The target was a DUF2949 domain-containing protein from Cyanobacteriota, and the binder was an antibody Fv made of one heavy and one light variable domain. Every structure and every binding effect described here was computed, and none was measured at the bench. Residues are numbered sequentially along each chain as shown, not by an antibody numbering scheme.

Target sequence: MKIFPNTRLLKFLRDELAVPEKSIASALQQSDQDTSLFPIVLWQDGLISLEQLDQIFDLLASTYGAGNRAQF

Starting binder sequences: VH: EVQLVQSGPELKKPGASVKVSCKASGYTFTNYMMNWVRQAPGQGLEWMGWIRTSTGKPTYADDFKGRFVFSLDTSVSTAYLQISSLKAEDTAVYYCERGIVYGNWGQGTLVTVSS VL: DIQVTQSPSSLSASVGDRVTITCITSTDIRILLNWYQQKPGKVPKLLISGASHLRPGVPSRFSGSGSGTDFTLTISSLQPEDVATYYCLQFYKKPGTFGQGTKVEIK

The predicted pose of the binder on its target:
Amino acid sequence: MKIFPNTRLLKFLRDELAVPEKSIASALQQSDQDTSLFPIVLWQDGLISLEQLDQIFDLLASTYGAGNRAQF
Amino acid sequence: EVQLVQSGPELKKPGASVKVSCKASGYTFTNYMMNWVRQAPGQGLEWMGWIRTSTGKPTYADDFKGRFVFSLDTSVSTAYLQISSLKAEDTAVYYCERGIVYGNWGQGTLVTVSS
Amino acid sequence: DIQVTQSPSSLSASVGDRVTITCITSTDIRILLNWYQQKPGKVPKLLISGASHLRPGVPSRFSGSGSGTDFTLTISSLQPEDVATYYCLQFYKKPGTFGQGTKVEIK
């Protein structure tokens, strides 16, 4: 599953968590834009905390809690 | 090309110390954490912990708090594992791994502790 | 500490069989689980990252699924070169915990 530009997740990272745009772009590339892997890359690279990773997983679950994955 | 080259095998007596090196090349060393994994002969894999290469901050699994120390020399893109007060049960192959989701492993370093 | 129970400890199957290996964790770890393959005398190889992401160069007969506490590695059609020990790794709140491994053999 791939993350597309202008997704709710990308806006959350930029606007709520203040993750630098360069760091987001680098992590997207390193994760092959995969929705599952991208947040883990952010965390392992020290760009977000484990607590923020949990917030991201909660965001993804609430967005797609009806069962189907789509990009944000 | 990402490479992790570890130091050669070590034969030690109980009570001695050892320092295993893991030299990285082919990437920006400080952008990725370094993980350490142990495997005793004939046994499964055991996660020891990691070190954040950007800060030098280690995190250890509970069984590895104490005699095991992770460190870095960023000027030569090298991570180190030091084991003090060696015991026979420290006999194992020690691996370094870049990050946790990338799959780049060192070749392993056999440390043998015997009388 | 998070406990990881991997099953089975060993299995023997024929070439072409579908093989499943499971890991169950004592607490919700989201998707922070990897699968590794280790052939005798070799370094471990990462097959699946983040529960389901197939690593580049890994044959498409390998797949991972699950989230929360229940995770599965599947080999859709077992091949002779798949003889190895397989490990899961959770890496959620502590550096990580490997499962005890599953030895896969051809009968």
């Amino acid at each position: 599953m791939k993350i597309f530009p202008n997704t709710r997740l990308l806006k959350f990272l930029r606007d709520e968590l203040a993750v630098p745009e360069k760091s987001i772009a680098s992590a997207l590339q390193q994760s092959d834009q995969d929705t599952s892997l991208f947040p883990i890359v952010l965390w392992q690279d020290g760009l977000i905390s484990l607590e923020q990773l949990d917030q991201i997983f909660d965001l993804l679950a609430s967005t797609y809690g009806a069962g189907n994955r789509a990009q944000f | 090309e990402v490479q992790l080259v570890q130091s050669g095998p070590e034969l030690k007596k109980p009570g001695a110390s050892v320092k295993v090196s893991c030299k990285a090349s082919g990437y920006t060393f400080t952008n990725y954490m370094m993980n350490w994994v142990r495997q005793a002969p004939g046994q499964g894999l055991e996660w020891m912990g990691w070190i954040r290469t950007s800060t030098g901050k280690p995190t250890y699994a509970d069984d590895f708090k104490g005699r095991f120390v992770f460190s870095l020399d960023t000027s030569v893109s090298t991570a180190y594992l030091q084991i003090s007060s060696l015991k026979a049960e420290d006999t194992a192959v020690y691996y370094c791994e870049r990050g946790i989701v990338y799959g780049n492993w060192g070749q392993g370093t056999l440390v043998t502790v015997s009388s | 500490d998070i406990q990881v129970t991997q099953s089975p400890s060993s299995l023997s199957a024929s070439v072409g069989d579908r093989v499943t290996i499971t890991c169950i964790t004592s607490t919700d770890i989201r998707i922070l689980l990897n699968w590794y393959q280790q052939k005798p005398g070799k370094v471990p190889k990462l097959l699946i990252s983040g529960a389901s992401h197939l690593r580049p160069g890994v044959p498409s007969r390998f797949s991972g699924s699950g989230s929360g506490t229940d995770f599965t590695l599947t080999i859709s059609s077992l091949q002779p070169e798949d003889v190895a020990t397989y490990y899961c790794l959770q890496f959620y709140k502590k550096p990580g915990t490997f499962g005890q491994g599953t030895k896969v053999e051809i009968k």

In the starting model, the antibody sat on a mostly helical face of the target. The heavy chain gathered around the target's Gln44: Met33 in CDR-H1 and Ile100 in CDR-H3 packed against it, Arg52 in CDR-H2 hydrogen-bonded to its backbone, and Tyr102 in CDR-H3 hydrogen-bonded to both Gln44 and Gln30. Heavy Trp50 lay on the target's Trp43, and heavy Val101 on its Leu37. The light chain covered the neighboring greasy surface, with Ile31, Leu32 and Phe91 around the target's Ile40. At the edge of that patch, light Arg30 formed salt bridges with the target's Asp54 and Asp58, and light Tyr92 hydrogen-bonded to Asp54. This design was the first baseline. Whenever a round produced a better prediction, its substitutions were kept and it became the next baseline.

The first round combined heavy M33L in CDR-H1 with heavy I100F in CDR-H3. In comparison to the baseline, the binder carrying both showed a predicted gain in affinity, and the pair was carried forward. Leu33 still packed on the target's Gln44, much as Met33 had. Phe100 kept its backbone hydrogen bond to Gln44 but now packed on Trp43, which light Leu32 also reached. An aromatic ring facing a tryptophan is a plausible source of the gain, though the two substitutions were never separated.

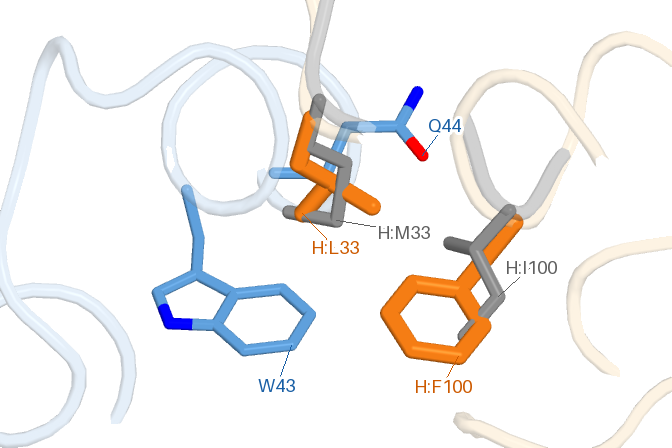
Close-up of heavy M33L and I100F, with the old side chains in gray, the new ones in orange and the target's Trp43 and Gln44 in blue. Dashes in these pictures mark polar contacts in a single prediction; a bond that most other predictions lack is treated as absent in the text.

Next, heavy F100M was paired with light Y92W in CDR-L3. Against the baseline, the pair was predicted to be weaker, so the baseline stood. Met100 kept both the packing on the target's Trp43 and the backbone hydrogen bond to Gln44. Trp92 spread over Leu50, Leu53, Asp54 and Phe57, but the hydrogen bond that Tyr92 had made to Asp54 was gone. Losing that polar contact to an acidic residue may have outweighed the extra packing, although the round cannot say which substitution did the harm.

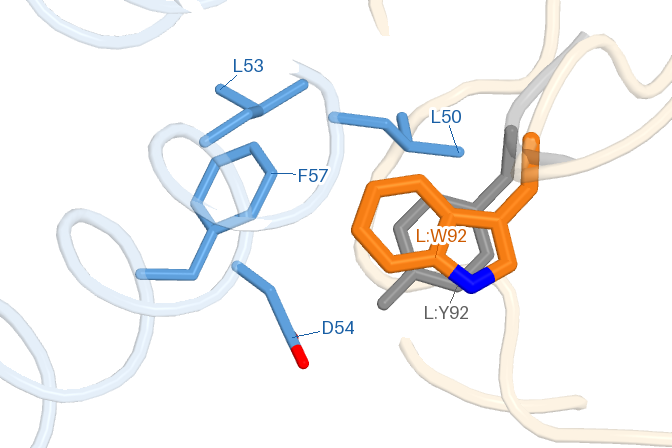
Close-up of light Y92W, with the target's Leu50, Leu53, Asp54 and Phe57 drawn.

Heavy N31D, in CDR-H1, was tried alone. In this variant, predicted recognition of the target was about equal to that of the baseline, which was left unchanged. Asn31 sat at the rim, only just within reach of the target's Asp45, and Asp31 stayed there. The swap added a negative charge near another, but probably at too slight a contact to matter.

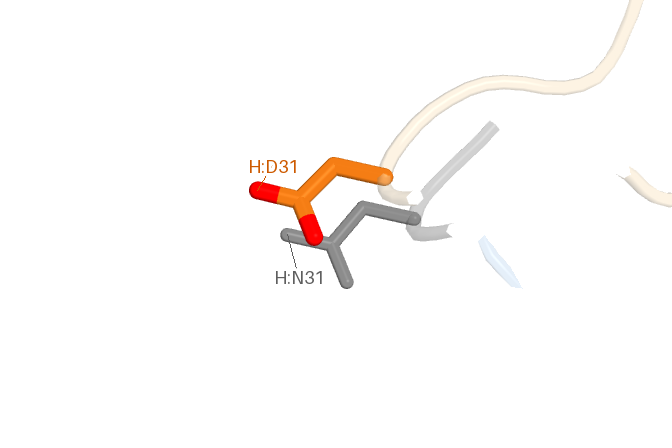
Close-up of heavy N31D, where no target residue is close enough to be drawn.

The following round joined heavy L33W to light G50L in CDR-L2. The complex with this binder was predicted to be much looser than with the baseline, which was retained. Leu33 had packed on the target's Gln44, while Gly50 had lain at the margin of Leu37 and Ile40. The model found no trustworthy placement for the double variant, so there were no new contacts to compare. Both substitutions added bulk, and crowding is a reasonable suspicion, but the blame could not be divided here.

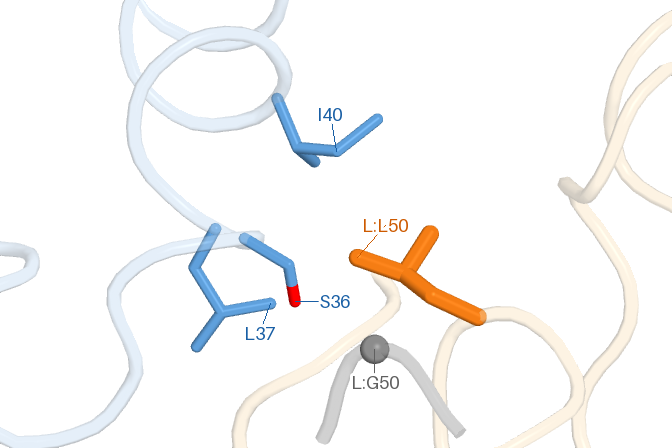
Close-up of light G50L, with the target's Ser36, Leu37 and Ile40 drawn.

Heavy Y102V came next, in CDR-H3. Placed in the baseline, it was predicted to be unfavorable to binding, and it was not kept. Tyr102 had hydrogen-bonded to the target's Gln44 and Asp45 and packed on Gln44; Val102 held no lasting contact. Neighboring Val101 picked up packing on Ile40 and Val41, and heavy Arg52 on Gly46, without making up the difference. The likeliest reason is that valine cannot form the side-chain hydrogen bonds that tyrosine had supplied.

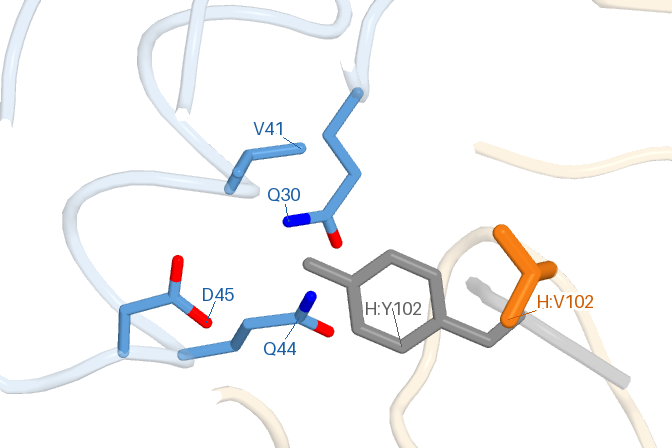
Close-up of heavy Y102V, with the target's Gln30, Val41, Gln44 and Asp45 drawn.

The same position changed again in heavy Y102L, this time together with light F91H in CDR-L3. The predicted outcome, with the baseline as the point of comparison, was a large loss, and the baseline held. Tyr102 again stood to lose its hydrogen bonds to the target's Gln44 and Asp45, and Phe91 its packing on Ile40 and Trp43. No reliable arrangement emerged for the new side chains. Leucine lacks tyrosine's polar group and histidine is less greasy than phenylalanine, so either change could have contributed.

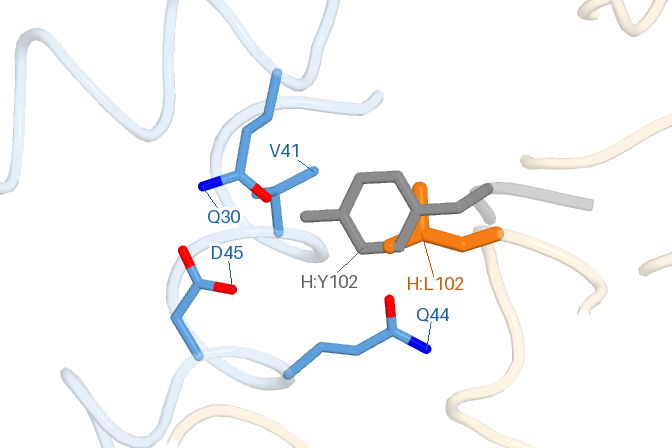
Close-up of heavy Y102L, with the target's Gln30, Val41, Gln44 and Asp45 drawn.

Light G50V then tested CDR-L2 by itself. In comparison to the baseline, the binder carrying it showed a large predicted loss of affinity, and it was set aside. Val50 did pack on the target's Ile40, and light His53 gained a hydrogen bond to Asp34. Yet light Ile31 came away from Ile40, light Leu32 from Trp43, and heavy Tyr102 lost its hydrogen bond to Asp45. A side chain in place of glycine probably crowded this close-fitting spot and disturbed its neighbors.

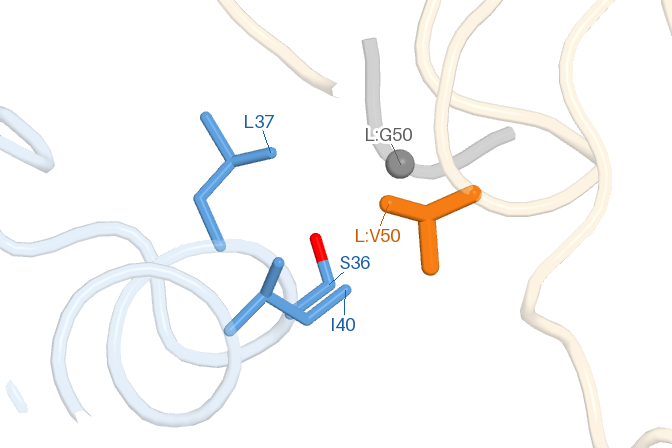
Close-up of light G50V, with the target's Ser36, Leu37 and Ile40 drawn.

Light R30P altered CDR-L1. Against the baseline it was predicted to be far weaker, so the baseline did not move. Arg30 had formed salt bridges with the target's Asp54 and Asp58 and packed on Phe57. The model gave no dependable pose with Pro30. Proline has no charge to offer two acidic residues, which probably explains much of the loss.

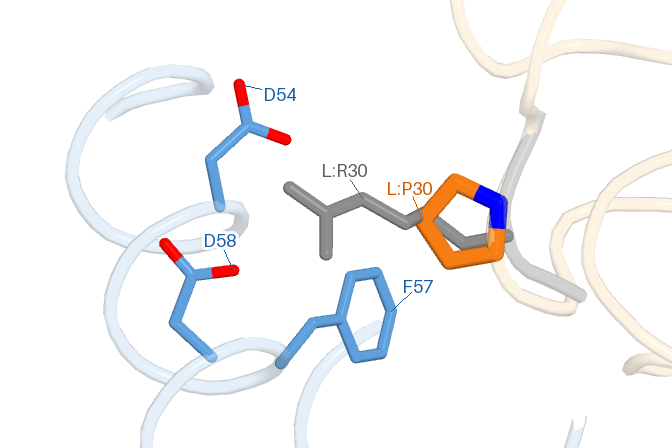
Close-up of light R30P, with the target's Asp54, Phe57 and Asp58 drawn.

Heavy Y32H returned to CDR-H1. In this variant, predicted recognition of the target was improved over the baseline, and His32 was carried forward alongside Leu33 and Phe100. Tyr32 had hydrogen-bonded to the target's Gln30 and packed on Gln30 and Asp45; His32 hydrogen-bonded to Asp45 instead. Heavy Tyr102 also came to pack on Asp45, and light His53 gained a hydrogen bond to Asp34. Histidine can carry a positive charge, which may suit the acidic Asp45.

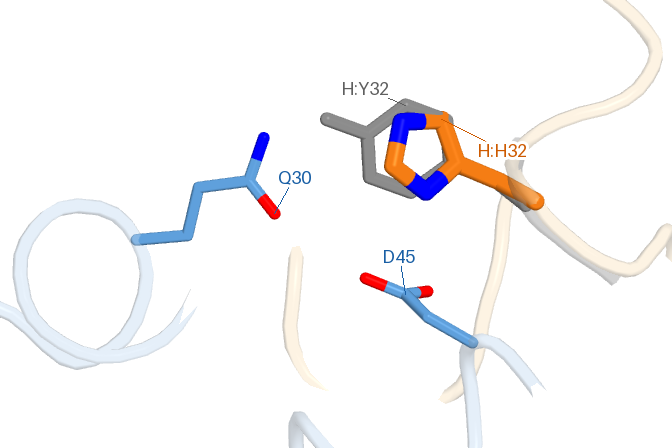
Close-up of heavy Y32H, with the target's Gln30 and Asp45 drawn.

In the next round, heavy F100N was combined with light H53I in CDR-L2. The complex was predicted to be looser than with the baseline, which remained in place. Asn100 hydrogen-bonded to the target's Gln44 through both backbone and side chain, but Phe100's packing on Trp43 disappeared, as did heavy Tyr102's contacts with Gln44. Ile53 still packed on Asp34, but lost His53's hydrogen bonds to Asp32 and Asp34. Both swaps seem mismatched in polarity, a polar group replacing a ring beside tryptophan and a greasy one facing acids, but their shares of the loss are unknown.

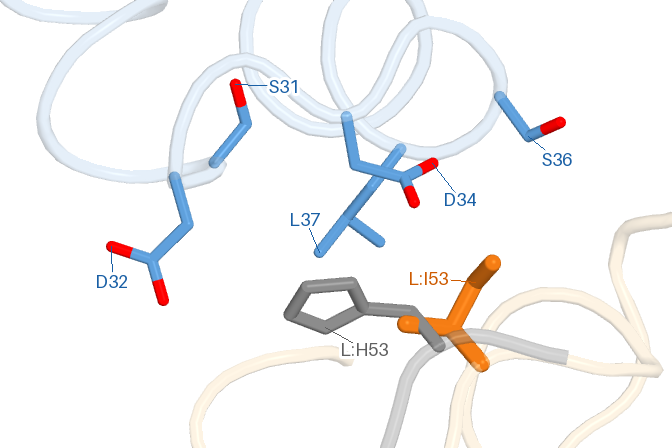
Close-up of light H53I, with the target's Ser31, Asp32, Asp34, Ser36 and Leu37 drawn.

Light Y92R revisited CDR-L3, now alone. Placed in the baseline, it was predicted to be favorable to binding, and it joined the earlier gains in a new baseline. Tyr92 had packed on the target's Leu50 and Asp54 and hydrogen-bonded to Asp54. Arg92 kept the packing on Leu50 and formed a salt bridge with Asp54. Light Arg30 also reached Phe72, while heavy Leu33 no longer packed on Gln44. Opposite charges at Asp54 offer the simplest explanation.

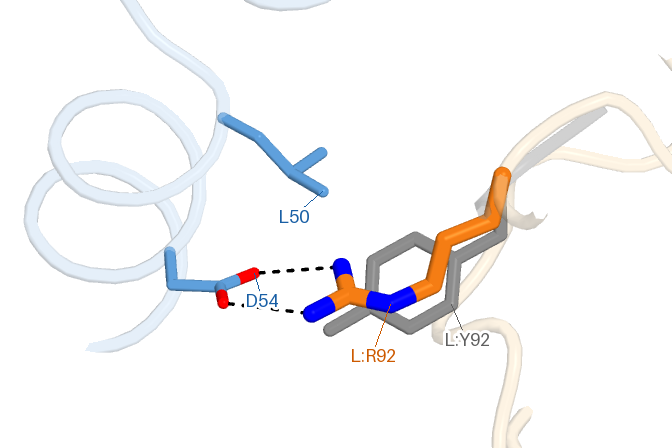
Close-up of light Y92R, with the target's Leu50 and Asp54 drawn.

Light R30Y put an aromatic residue at the CDR-L1 position. The predicted outcome, set against the baseline, was a large loss, and Arg30 stayed. Tyr30 still packed on the target's Phe57, but the salt bridges with Asp54 and Asp58 vanished, along with the contacts to Phe72. New contacts elsewhere, including heavy Arg52 to the backbone of Trp43, did not compensate. As with proline, the missing positive charge is the likely cause.

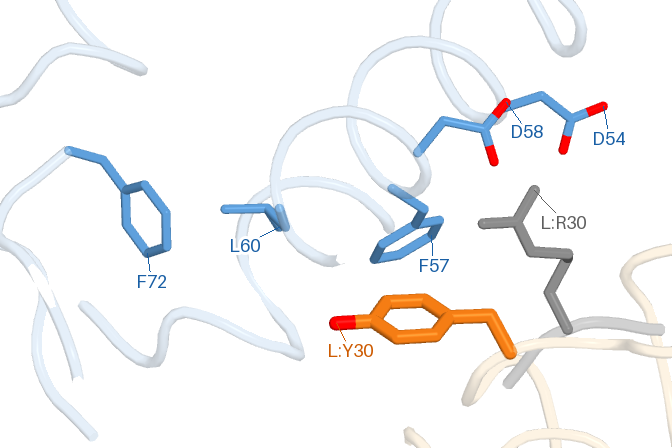
Close-up of light R30Y, with the target's Asp54, Phe57, Asp58, Leu60 and Phe72 drawn.

Heavy H32Y was then joined to heavy R52V in CDR-H2. In comparison to the baseline, the binder carrying both showed a large predicted loss of affinity, so neither was retained. Tyr32 packed on the target's Asp45 but lacked His32's hydrogen bond to it. Val52 made no stable contact where Arg52 had hydrogen-bonded to the backbone of Gln44, and light Arg30 lost Phe72. Both replacements gave up polar contacts, which may have contributed, but the pair leaves their separate effects open.

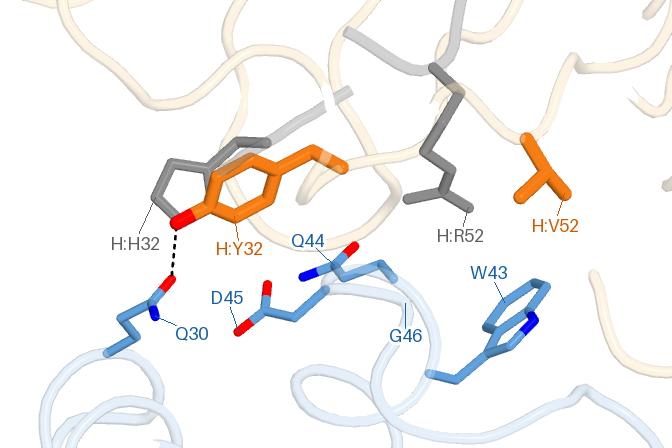
Close-up of heavy H32Y and R52V, with the target's Gln30, Trp43, Gln44, Asp45 and Gly46 drawn.

Heavy R52K tested that CDR-H2 position on its own. Against the baseline it was predicted to be about equivalent, and the baseline was left as it was. Lys52 lost Arg52's hydrogen bond to the backbone of the target's Gln44 and made no steady contact in its place. That bond therefore seems to have mattered little by itself. Lysine did preserve the positive charge, but the contacts do not show whether that helped.

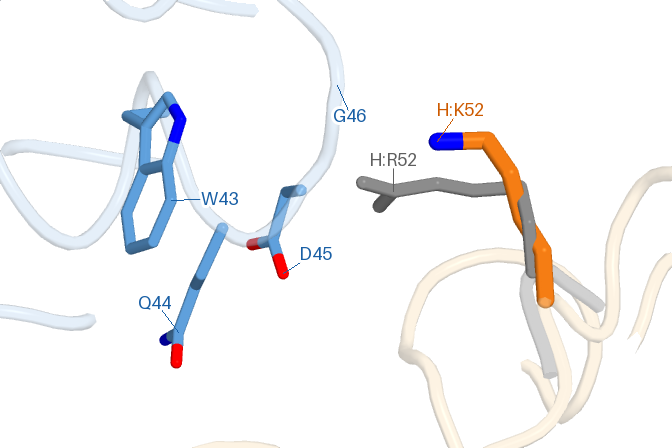
Close-up of heavy R52K, with the target's Trp43, Gln44, Asp45 and Gly46 drawn.

Finally, heavy Y102F was paired with light S49D, a framework substitution. In this variant, predicted recognition of the target was far poorer than in the baseline, which stood. The whole pose shifted: Phe102 packed on the target's Asp34, Ser36 and Val41, having lost Tyr102's hydrogen bonds to Gln30, Gln44 and Asp45. Asp49 packed on Leu37, which Ser49 had only skirted, while heavy Val101 left Leu37. Phenylalanine keeps the ring but lacks the hydroxyl, a plausible part of the problem, though Asp49 may share it.

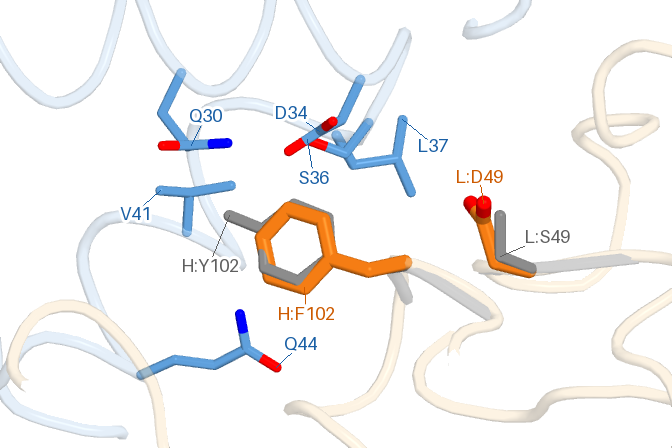
Close-up of heavy Y102F and light S49D, with the old binder laid onto the new pose and the target's Gln30, Asp34, Ser36, Leu37, Val41 and Gln44 drawn.

The best design overall was therefore the baseline established with light Y92R. It carried heavy Y32H, M33L and I100F and light Y92R, and was predicted to bind far better than the starting design.

Final binder sequences: VH: EVQLVQSGPELKKPGASVKVSCKASGYTFTNHLMNWVRQAPGQGLEWMGWIRTSTGKPTYADDFKGRFVFSLDTSVSTAYLQISSLKAEDTAVYYCERGFVYGNWGQGTLVTVSS VL: DIQVTQSPSSLSASVGDRVTITCITSTDIRILLNWYQQKPGKVPKLLISGASHLRPGVPSRFSGSGSGTDFTLTISSLQPEDVATYYCLQFRKKPGTFGQGTKVEIK

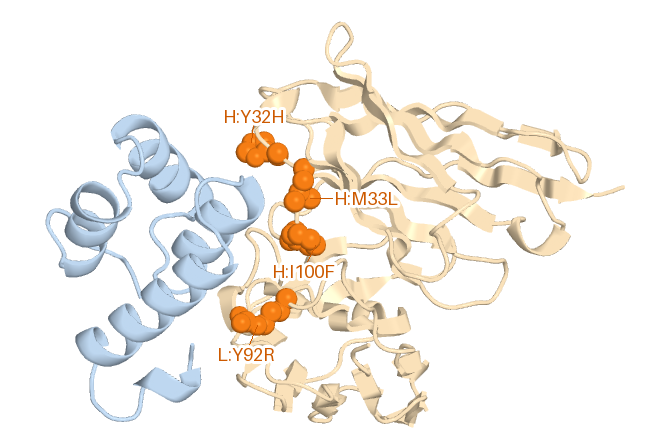
The whole final complex, with the target in pale blue, the binder in pale orange and the side chains that differ from the start as orange spheres.

Taken together, the predictions favor a binder that matches this target's acidic rim with positive charge and its greasy center with snug, mostly nonpolar packing. The clearest case is light position 30, where arginine faced Asp54 and Asp58 and both proline and tyrosine were far worse. Light position 92 also favored arginine, opposite Asp54; tryptophan there came with a loss, but only alongside another change.

Heavy position 102 favored tyrosine, which can both pack and hydrogen-bond around Gln30, Gln44 and Asp45. Valine alone was worse, and leucine and phenylalanine fared badly in combinations. Heavy position 32 favored histidine beside Asp45. At heavy position 100, phenylalanine against Trp43 looked best, though every test there involved a second substitution. Light His53, near Asp34, and light Phe91, on Ile40 and Trp43, also seem worth keeping, with the same reservation.

Light position 50 called for glycine: valine alone was costly, and leucine did no better in a pair. Heavy position 52 tolerated lysine in place of arginine, while valine appeared only in a losing pair. Heavy position 31 barely responded to a change of charge. What the predictions advise against, then, is removing the positive charge near Asp54 and Asp58, adding bulk at light Gly50, or giving up the tyrosine at heavy position 102.